# Antibody design against a peptidase inhibitor I78 family protein

The target is a peptidase inhibitor I78 family protein from unclassified Alphaproteobacteria.

Target sequence: MAGSDMPESSMPGSDVDESDMSMGEEAAADEAAAGCQAAADALGVWIGKSYEEAKGDIEAGEGVAMIRVIRPDQAVTQDFRPDRLNVELDAEDNVTRIYCG

Starting antibody Fv, with heavy (HC) and light (LC) chains each numbered sequentially: VH: EVQLLESGGGLEQPGGSLRLSCVVSGFTVSELNFNWVRQAPGKGLEWVAIIGDEGGKKYHADSVKGRFTISRDDSKNTLFLQMNNLRAEDTAVYYCTTKVSYQGEPEISFWGQGTLVTVSS VL: DIVMTQSPLSLPVSPGEPASISCRSTQSLLFGGQNYLDWYLQKPGQSPQLLIYLASKRASGVPDRFSGSGSGTYFTLKISRVEAEDFGVYYCVQMFKDPTTFGQGTKLEIK

Modelled complex:
Amino acid sequence: MAGSDMPESSMPGSDVDESDMSMGEEAAADEAAAGCQAAADALGVWIGKSYEEAKGDIEAGEGVAMIRVIRPDQAVTQDFRPDRLNVELDAEDNVTRIYCG
Amino acid sequence: EVQLLESGGGLEQPGGSLRLSCVVSGFTVSELNFNWVRQAPGKGLEWVAIIGDEGGKKYHADSVKGRFTISRDDSKNTLFLQMNNLRAEDTAVYYCTTKVSYQGEPEISFWGQGTLVTVSS
Amino acid sequence: DIVMTQSPLSLPVSPGEPASISCRSTQSLLFGGQNYLDWYLQKPGQSPQLLIYLASKRASGVPDRFSGSGSGTYFTLKISRVEAEDFGVYYCVQMFKDPTTFGQGTKLEIK
């Protein structure tokens, strides 16, 4: 399950000219977003609880291709990543928010 | 304090090469997306390339694909744009930039001051 | 690539007057209830700066006379009362799909 098991260049289409992609690309993005959203919904039970306790479930979640853990005072990029599960923590490492994006 | 400082611009002939640098302070360069954006004299903004946080996902504009390469050196907290086979239409001010947010705060963008690349025979 | 088209390209305005700039995209920028459209201002001799993100949210330090609205393919930036520091070139930017693309710019200039 963890994304770190894959080679750095294992992303589909790494050899493909991405400027020629079409409707299949959008459908894949919709599927990835739905998978991430289902995972975020299921993991909502961890909001308010310790990340260390939640970590196993979070990393095992179906449809989770990428996880970003966000700590207080951490700057993050706000890009369009519908397949990325974000787990926000407070200063005591309790989960405060889980969302896709 | 966050700063992005571009350097490496200059005058070059068509077919030549330049390497632009962007030294980053206040952020760890490998943790965020960084972009090169250029602006030809008297013209609008044009995106050139992006390097992402997770293992270096890279994209380049079609106008520079195969000629320019974005990269980073994490040990020096520095981004690069290698520019090969330069053309007159590559003449522009080149900016490095990133857009970030902190928990519970509005987004903010950071831009360098830009470095001028002039390509003329 | 998503093409971003701004209107007008030049907008003469006197200080104290309102201003409105529109931006149209060739594809919807709406996903998950959010519109991935930013507005930037580039003042003369300066680097660009973020004004509005997600179509309607003001960036850090941006005064409330700036507001963004719109959804899908059509977006508007409004300045309720133009101040001297507001003159420059405004760009809309789609943040929805790589590659990031800019509108042509709207020059807000003193009448």

All structures and binding changes described here are computed predictions, not measurements.

## 1. HC Lys99 and Gln103

The predicted outcome of swapping HC lysine 99 to arginine and HC glutamine 103 to lysine, both in CDR-H3, is a loss of binding. Gln103 hydrogen-bonds to the target backbone at Ile70, Arg71 and Leu89 and lies against target Ile70 and Glu88, whereas lysine only grazes target Asp73. Arg99 gains a backbone hydrogen bond with target Gln78, so lost contact at 103 seems the likelier cause. The starting design remains the running best.

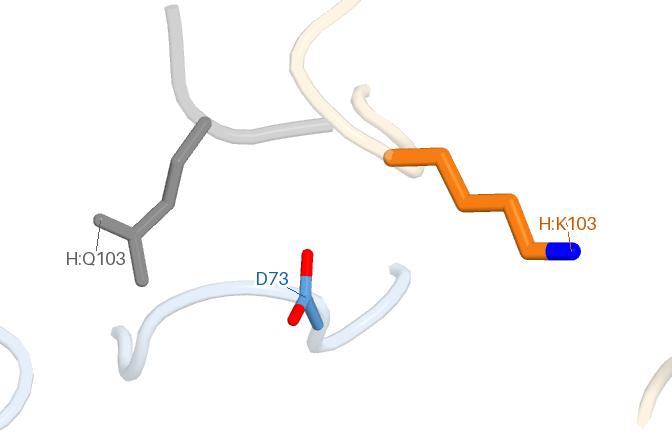
HC glutamine 103 (gray, old binder overlaid on the new pose) to lysine (orange), with target Asp73 (blue). Throughout, dashed lines are the polar contacts of just the one model drawn; the text follows the consensus of the predictions, so the two can differ.

## 2. HC Glu54 and Tyr102, LC Tyr36

With HC glutamate 54 to leucine, HC tyrosine 102 to asparagine and LC tyrosine 36 to asparagine, predicted binding strength shrinks sharply. Beforehand, Glu54 touches target Met66, Tyr102 covers target Asp73 to Ala75, and Tyr36 meets target Phe80. Removing both aromatic rings may cost substantial packing, but the variant cannot be placed reliably, leaving the cause uncertain.

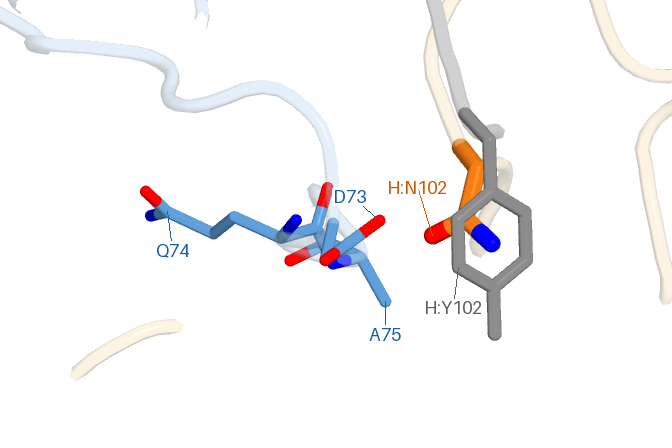
HC tyrosine 102 to asparagine, with target Asp73, Gln74 and Ala75.

## 3. HC Leu32 and Glu107

The variant with HC leucine 32 to phenylalanine and HC glutamate 107 to serine is a keeper, predicted to bind better. In CDR-H1, Leu32 contacts target Val76, while the broader ring also reaches Ala75, plausibly covering this nonpolar patch more fully. Ser107 largely gives up the glutamate's contact with target Gln78, which HC Lys99 engages in the shifted pose. Neither swap is isolated, and both enter the running best.

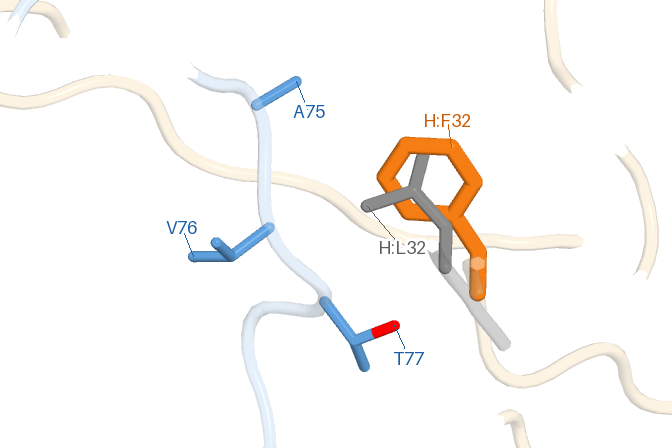
HC leucine 32 to phenylalanine, with target Ala75, Val76 and Thr77.

## 4. HC Phe32, Gly56 and Lys99

The computed outcome of HC phenylalanine 32 to serine, glycine 56 to methionine and lysine 99 to asparagine is a large loss of binding. Gly56 only brushes target Asp15, but Phe32 covers target Ala75 and Val76, and Lys99 hydrogen-bonds with target Gln78. Shorter polar side chains may fail to sustain these contacts, although no dependable pose emerges to show this.

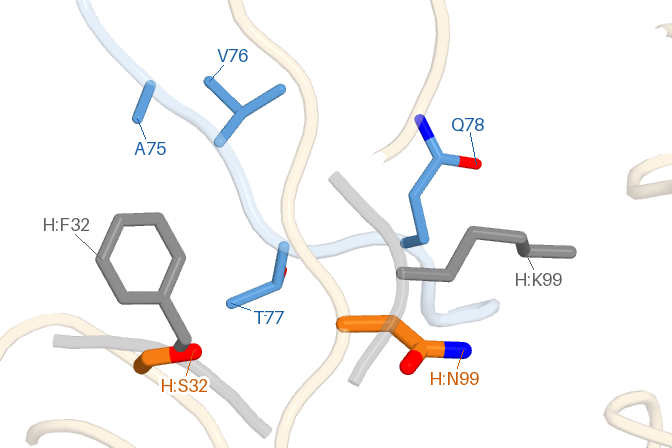
HC lysine 99 to asparagine and phenylalanine 32 to serine, with target Ala75 through Gln78.

## 5. HC Asp53, LC Gly32 and Lys97

With HC aspartate 53 to glutamate, LC glycine 32 to asparagine and LC lysine 97 to arginine, modelled binding strength persists. Glu53 just reaches target Thr77, and Asn32 adds a hydrogen bond to target Gln37. Position 97 trades a salt bridge with target Glu26 for one with Asp30. These polar contacts apparently bring no net benefit, and the swaps are not kept.

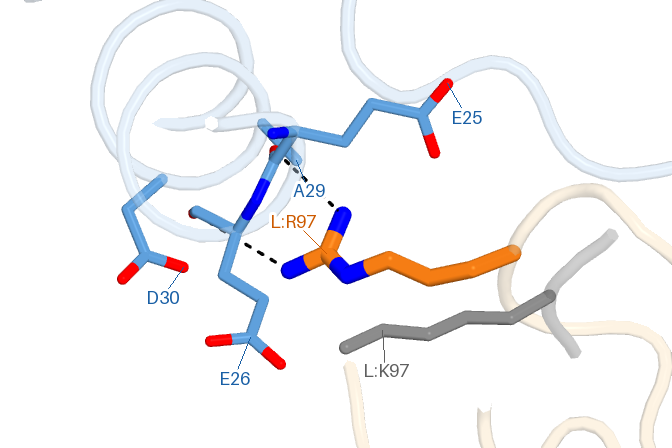
LC lysine 97 to arginine, with target Glu25, Glu26, Ala29 and Asp30.

## 6. HC Gly55 and Tyr59

The variant with HC glycine 55 to histidine and tyrosine 59 to phenylalanine, both in CDR-H2, shows no predicted gain or loss. Position 55 makes no lasting contact in either form. Phe59 loses the tyrosine's contact with target Glu18, suggesting that this interaction contributes little.

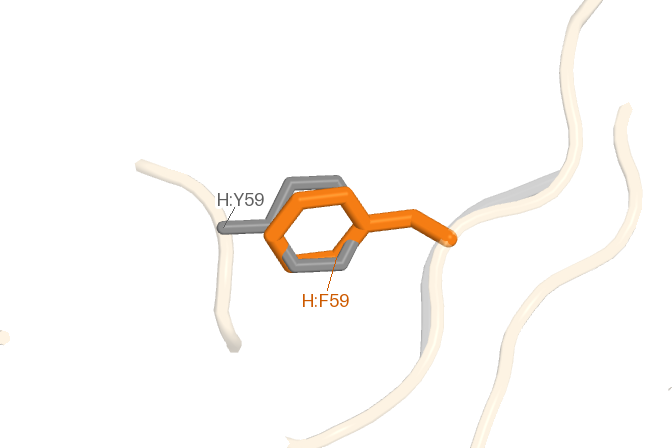
HC tyrosine 59 to phenylalanine, with the old binder overlaid on the new pose and no target residue near enough to draw.

## 7. HC Tyr102, LC Asp98 and Thr100

The predicted outcome of HC tyrosine 102 to threonine, LC aspartate 98 to leucine and LC threonine 100 to tyrosine is a gain in binding. Thr102 rests against target Asp73, whereas tyrosine meets Gln74 and Ala75. Neither CDR-L3 position steadily touches the target before or after. The pose shifts, and HC Glu54 gains contact with target Met66 and a salt bridge with Arg81, so the benefit may be indirect. All three swaps join the running best.

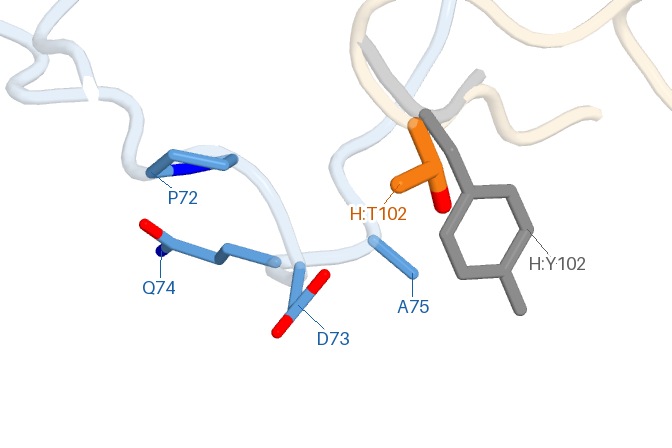
HC tyrosine 102 to threonine, with target Pro72 through Ala75.

## 8. HC Gln103, LC Lys97

With HC glutamine 103 to leucine and LC lysine 97 to arginine, computed binding strength holds. Leucine forfeits the hydrogen bonds to the target backbone but still fits against target Ile70, Pro72 and Glu88. Nonpolar packing, which the lysine of step 1 fails to provide, may compensate. Arg97 loses a faint contact with target Glu26.

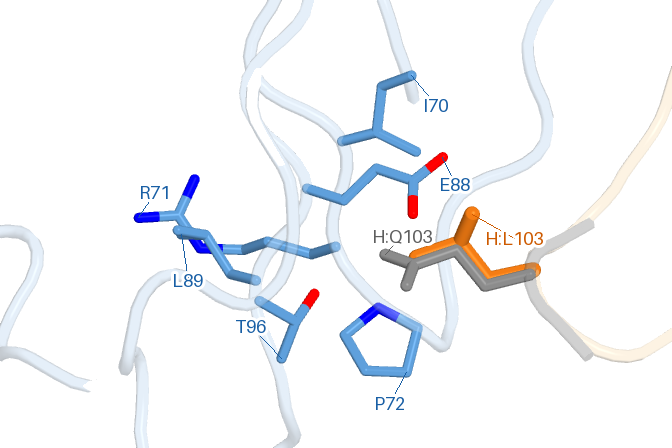
HC glutamine 103 to leucine, with target Ile70 through Pro72, Glu88, Leu89 and Thr96.

## 9. HC Asn33, LC Tyr36

The variant with HC asparagine 33 to phenylalanine and LC tyrosine 36 to asparagine is dropped, predicted to bind far worse. Phe33 keeps the backbone hydrogen bond to target Thr77 but loses asparagine's bond to Asp79. Its ring meets target Arg81, whose salt bridge with HC Glu54 disappears. Asn36 still touches target Phe80, though without an aromatic surface. Either swap could account for the loss.

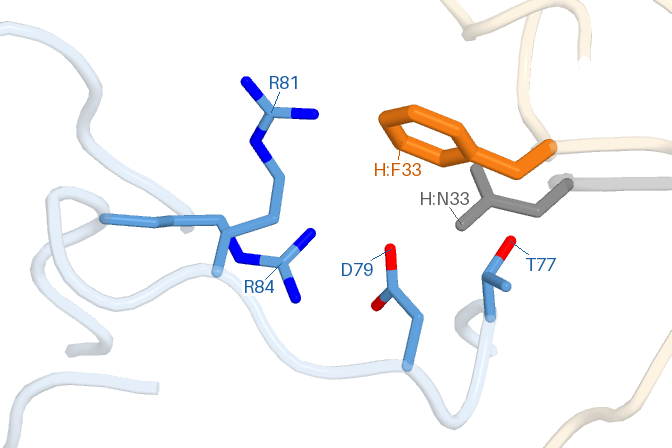
HC asparagine 33 to phenylalanine, with target Thr77, Asp79, Arg81 and Arg84.

## 10. LC Leu30 and Lys97

The modelled outcome of LC leucine 30 to valine and lysine 97 to arginine is no real change in binding. Position 30 makes no stable contact either way. Arg97 turns a glancing contact with target Glu26 into a salt bridge, but the shifted pose brings HC Asp62 near target Asp20, and their like charges may offset it.

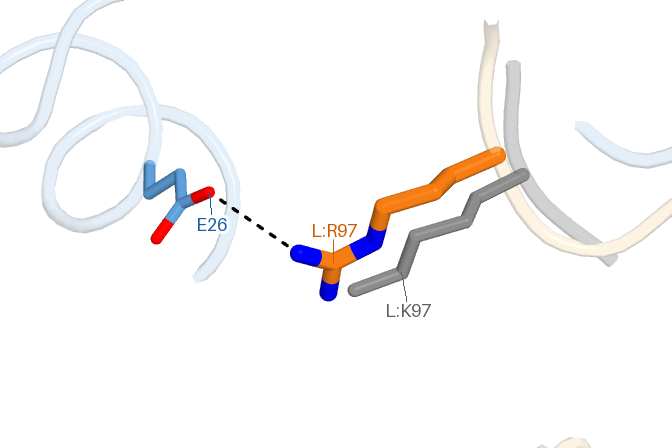
LC lysine 97 to arginine, with target Glu26.

## 11. LC Gly32, Lys57 and Lys97

With LC glycine 32 to asparagine, lysine 57 to asparagine and lysine 97 to arginine, predicted binding strength persists. Asn32 again hydrogen-bonds to target Gln37 and Arg97 pairs with target Glu26, while position 57 stays unengaged. Such polar contacts may only repay the cost of displacing water.

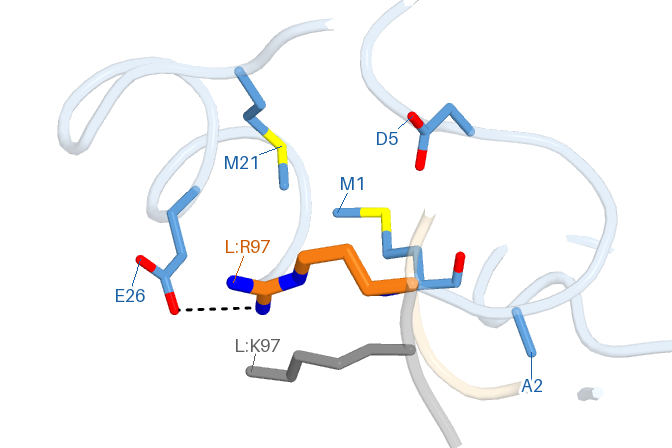
LC lysine 97 to arginine, with target Met1, Ala2, Asp5, Met21 and Glu26.

## 12. HC Gly52 and Gln103

The variant with HC glycine 52 to threonine and glutamine 103 to leucine brings neither gain nor loss in computed binding. Thr52 adds a marginal contact with target Arg81. Leu103 stays against target Ile70 and Glu88 without the hydrogen bonds or the Pro72 contact, again suggesting that nonpolar packing suffices here.

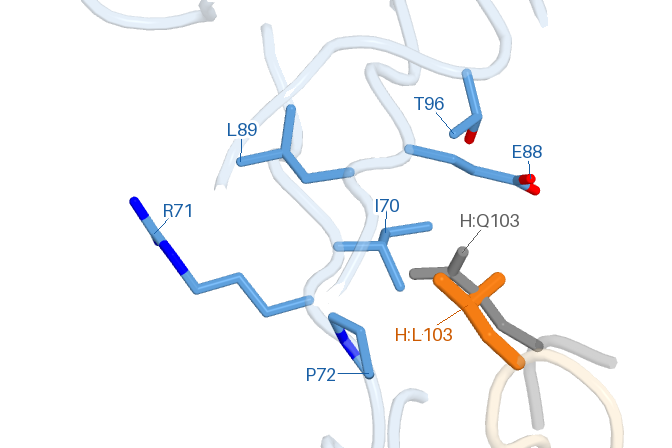
HC glutamine 103 to leucine, with target Ile70 through Pro72, Glu88, Leu89 and Thr96.

## 13. HC Lys57 and Ser101, LC Phe31

The expected outcome of HC lysine 57 to tyrosine, HC serine 101 to isoleucine and LC phenylalanine 31 to leucine is essentially unchanged binding. Tyr57 newly contacts target Arg81, while HC Glu54 disengages. Ile101 keeps serine's backbone hydrogen bond with target Val76. Leu31 holds target Phe80 but loses Pro82 and Cys100. The gains and losses may cancel.

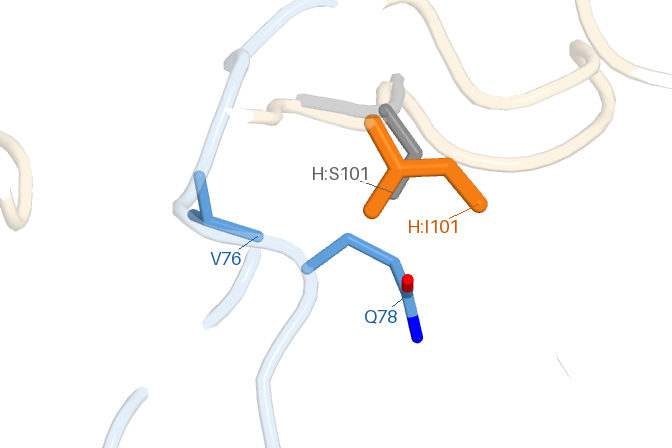
HC serine 101 to isoleucine, with target Val76 and Gln78.

## 14. HC Glu54 and Ser101

With HC glutamate 54 to threonine and serine 101 to threonine, modelled binding strength holds. Thr101 preserves the contacts with target Val76 and Gln78, as expected where the hydrogen bond comes from the backbone. Thr54 loses target Met66 and the Arg81 salt bridge, which argues against that bridge alone explaining step 7.

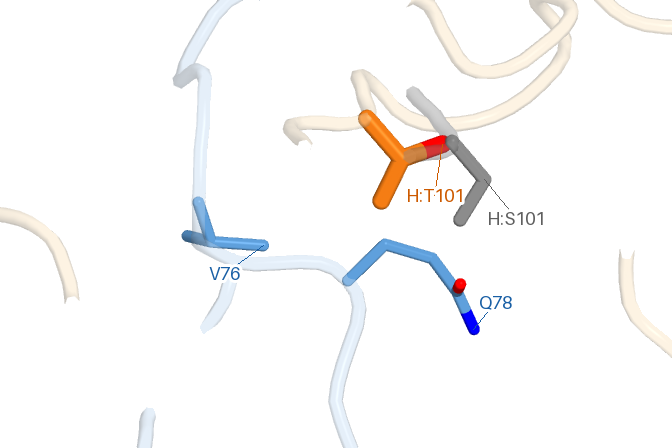
HC serine 101 to threonine, with target Val76 and Gln78.

## 15. HC Phe32 and Tyr59, LC Tyr36

The variant with HC phenylalanine 32 to isoleucine, HC tyrosine 59 to tryptophan and LC tyrosine 36 to arginine is dropped, with much weaker predicted binding. Ile32 retains target Val76 but loses Ala75, and Trp59 leaves target Glu18 and merely skims Ser19. Arg36 still meets target Phe80, but with a flexible, charged side chain replacing a ring. Poorer packing at 32 and 36 is a plausible cause, though the swaps cannot be separated.

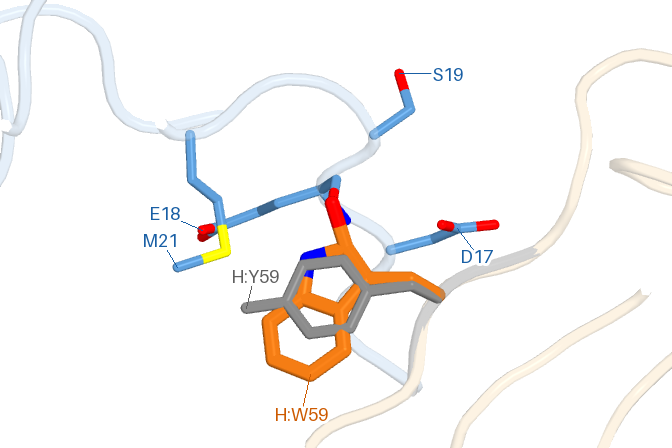
HC tyrosine 59 to tryptophan, with the old binder overlaid on the new pose, beside target Asp17, Glu18, Ser19 and Met21.

## The final design and what the target favors

The best design comes from step 7 and carries HC Phe32, Thr102 and Ser107 with LC Leu98 and Tyr100. It is predicted to bind better than the start, and its interface is modelled with moderate confidence.

Final sequence: VH: EVQLLESGGGLEQPGGSLRLSCVVSGFTVSEFNFNWVRQAPGKGLEWVAIIGDEGGKKYHADSVKGRFTISRDDSKNTLFLQMNNLRAEDTAVYYCTTKVSTQGEPSISFWGQGTLVTVSS VL: DIVMTQSPLSLPVSPGEPASISCRSTQSLLFGGQNYLDWYLQKPGQSPQLLIYLASKRASGVPDRFSGSGSGTYFTLKISRVEAEDFGVYYCVQMFKLPYTFGQGTKLEIK

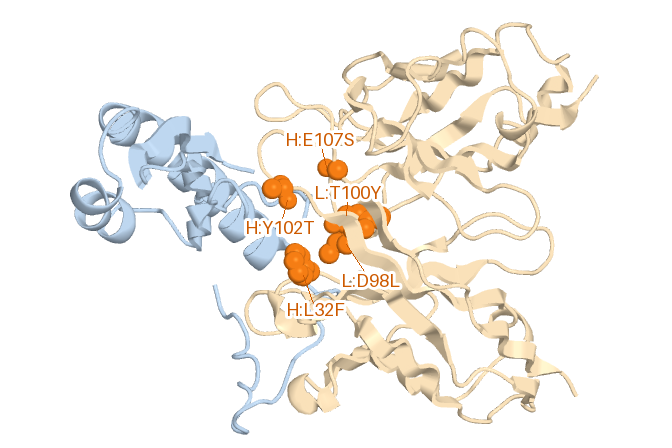
The final complex, with the target pale blue, the binder pale orange and side chains that differ from the start as orange spheres.

The predictions favor a binder that grips the target from Ile70 to Pro82. They prefer aromatic rings at HC 32, over target Ala75 and Val76, and at LC 36, which joins LC Phe31 and Phe96 around target Phe80. Hydrogen bonds from HC Asn33, Lys99 and the backbone of HC 101 hold target Val76 through Asp79. HC 101 accepts serine, threonine or isoleucine, and HC 103 accepts uncharged glutamine or leucine against target Ile70 and Glu88.

The swaps to avoid, each seen only in combination, are lysine at HC 103, a bulky ring at HC 33, replacement of HC Lys99, and removal of the ring at HC 32 or LC 36. Extra polar contacts from LC 32 and 97 bring no predicted gain.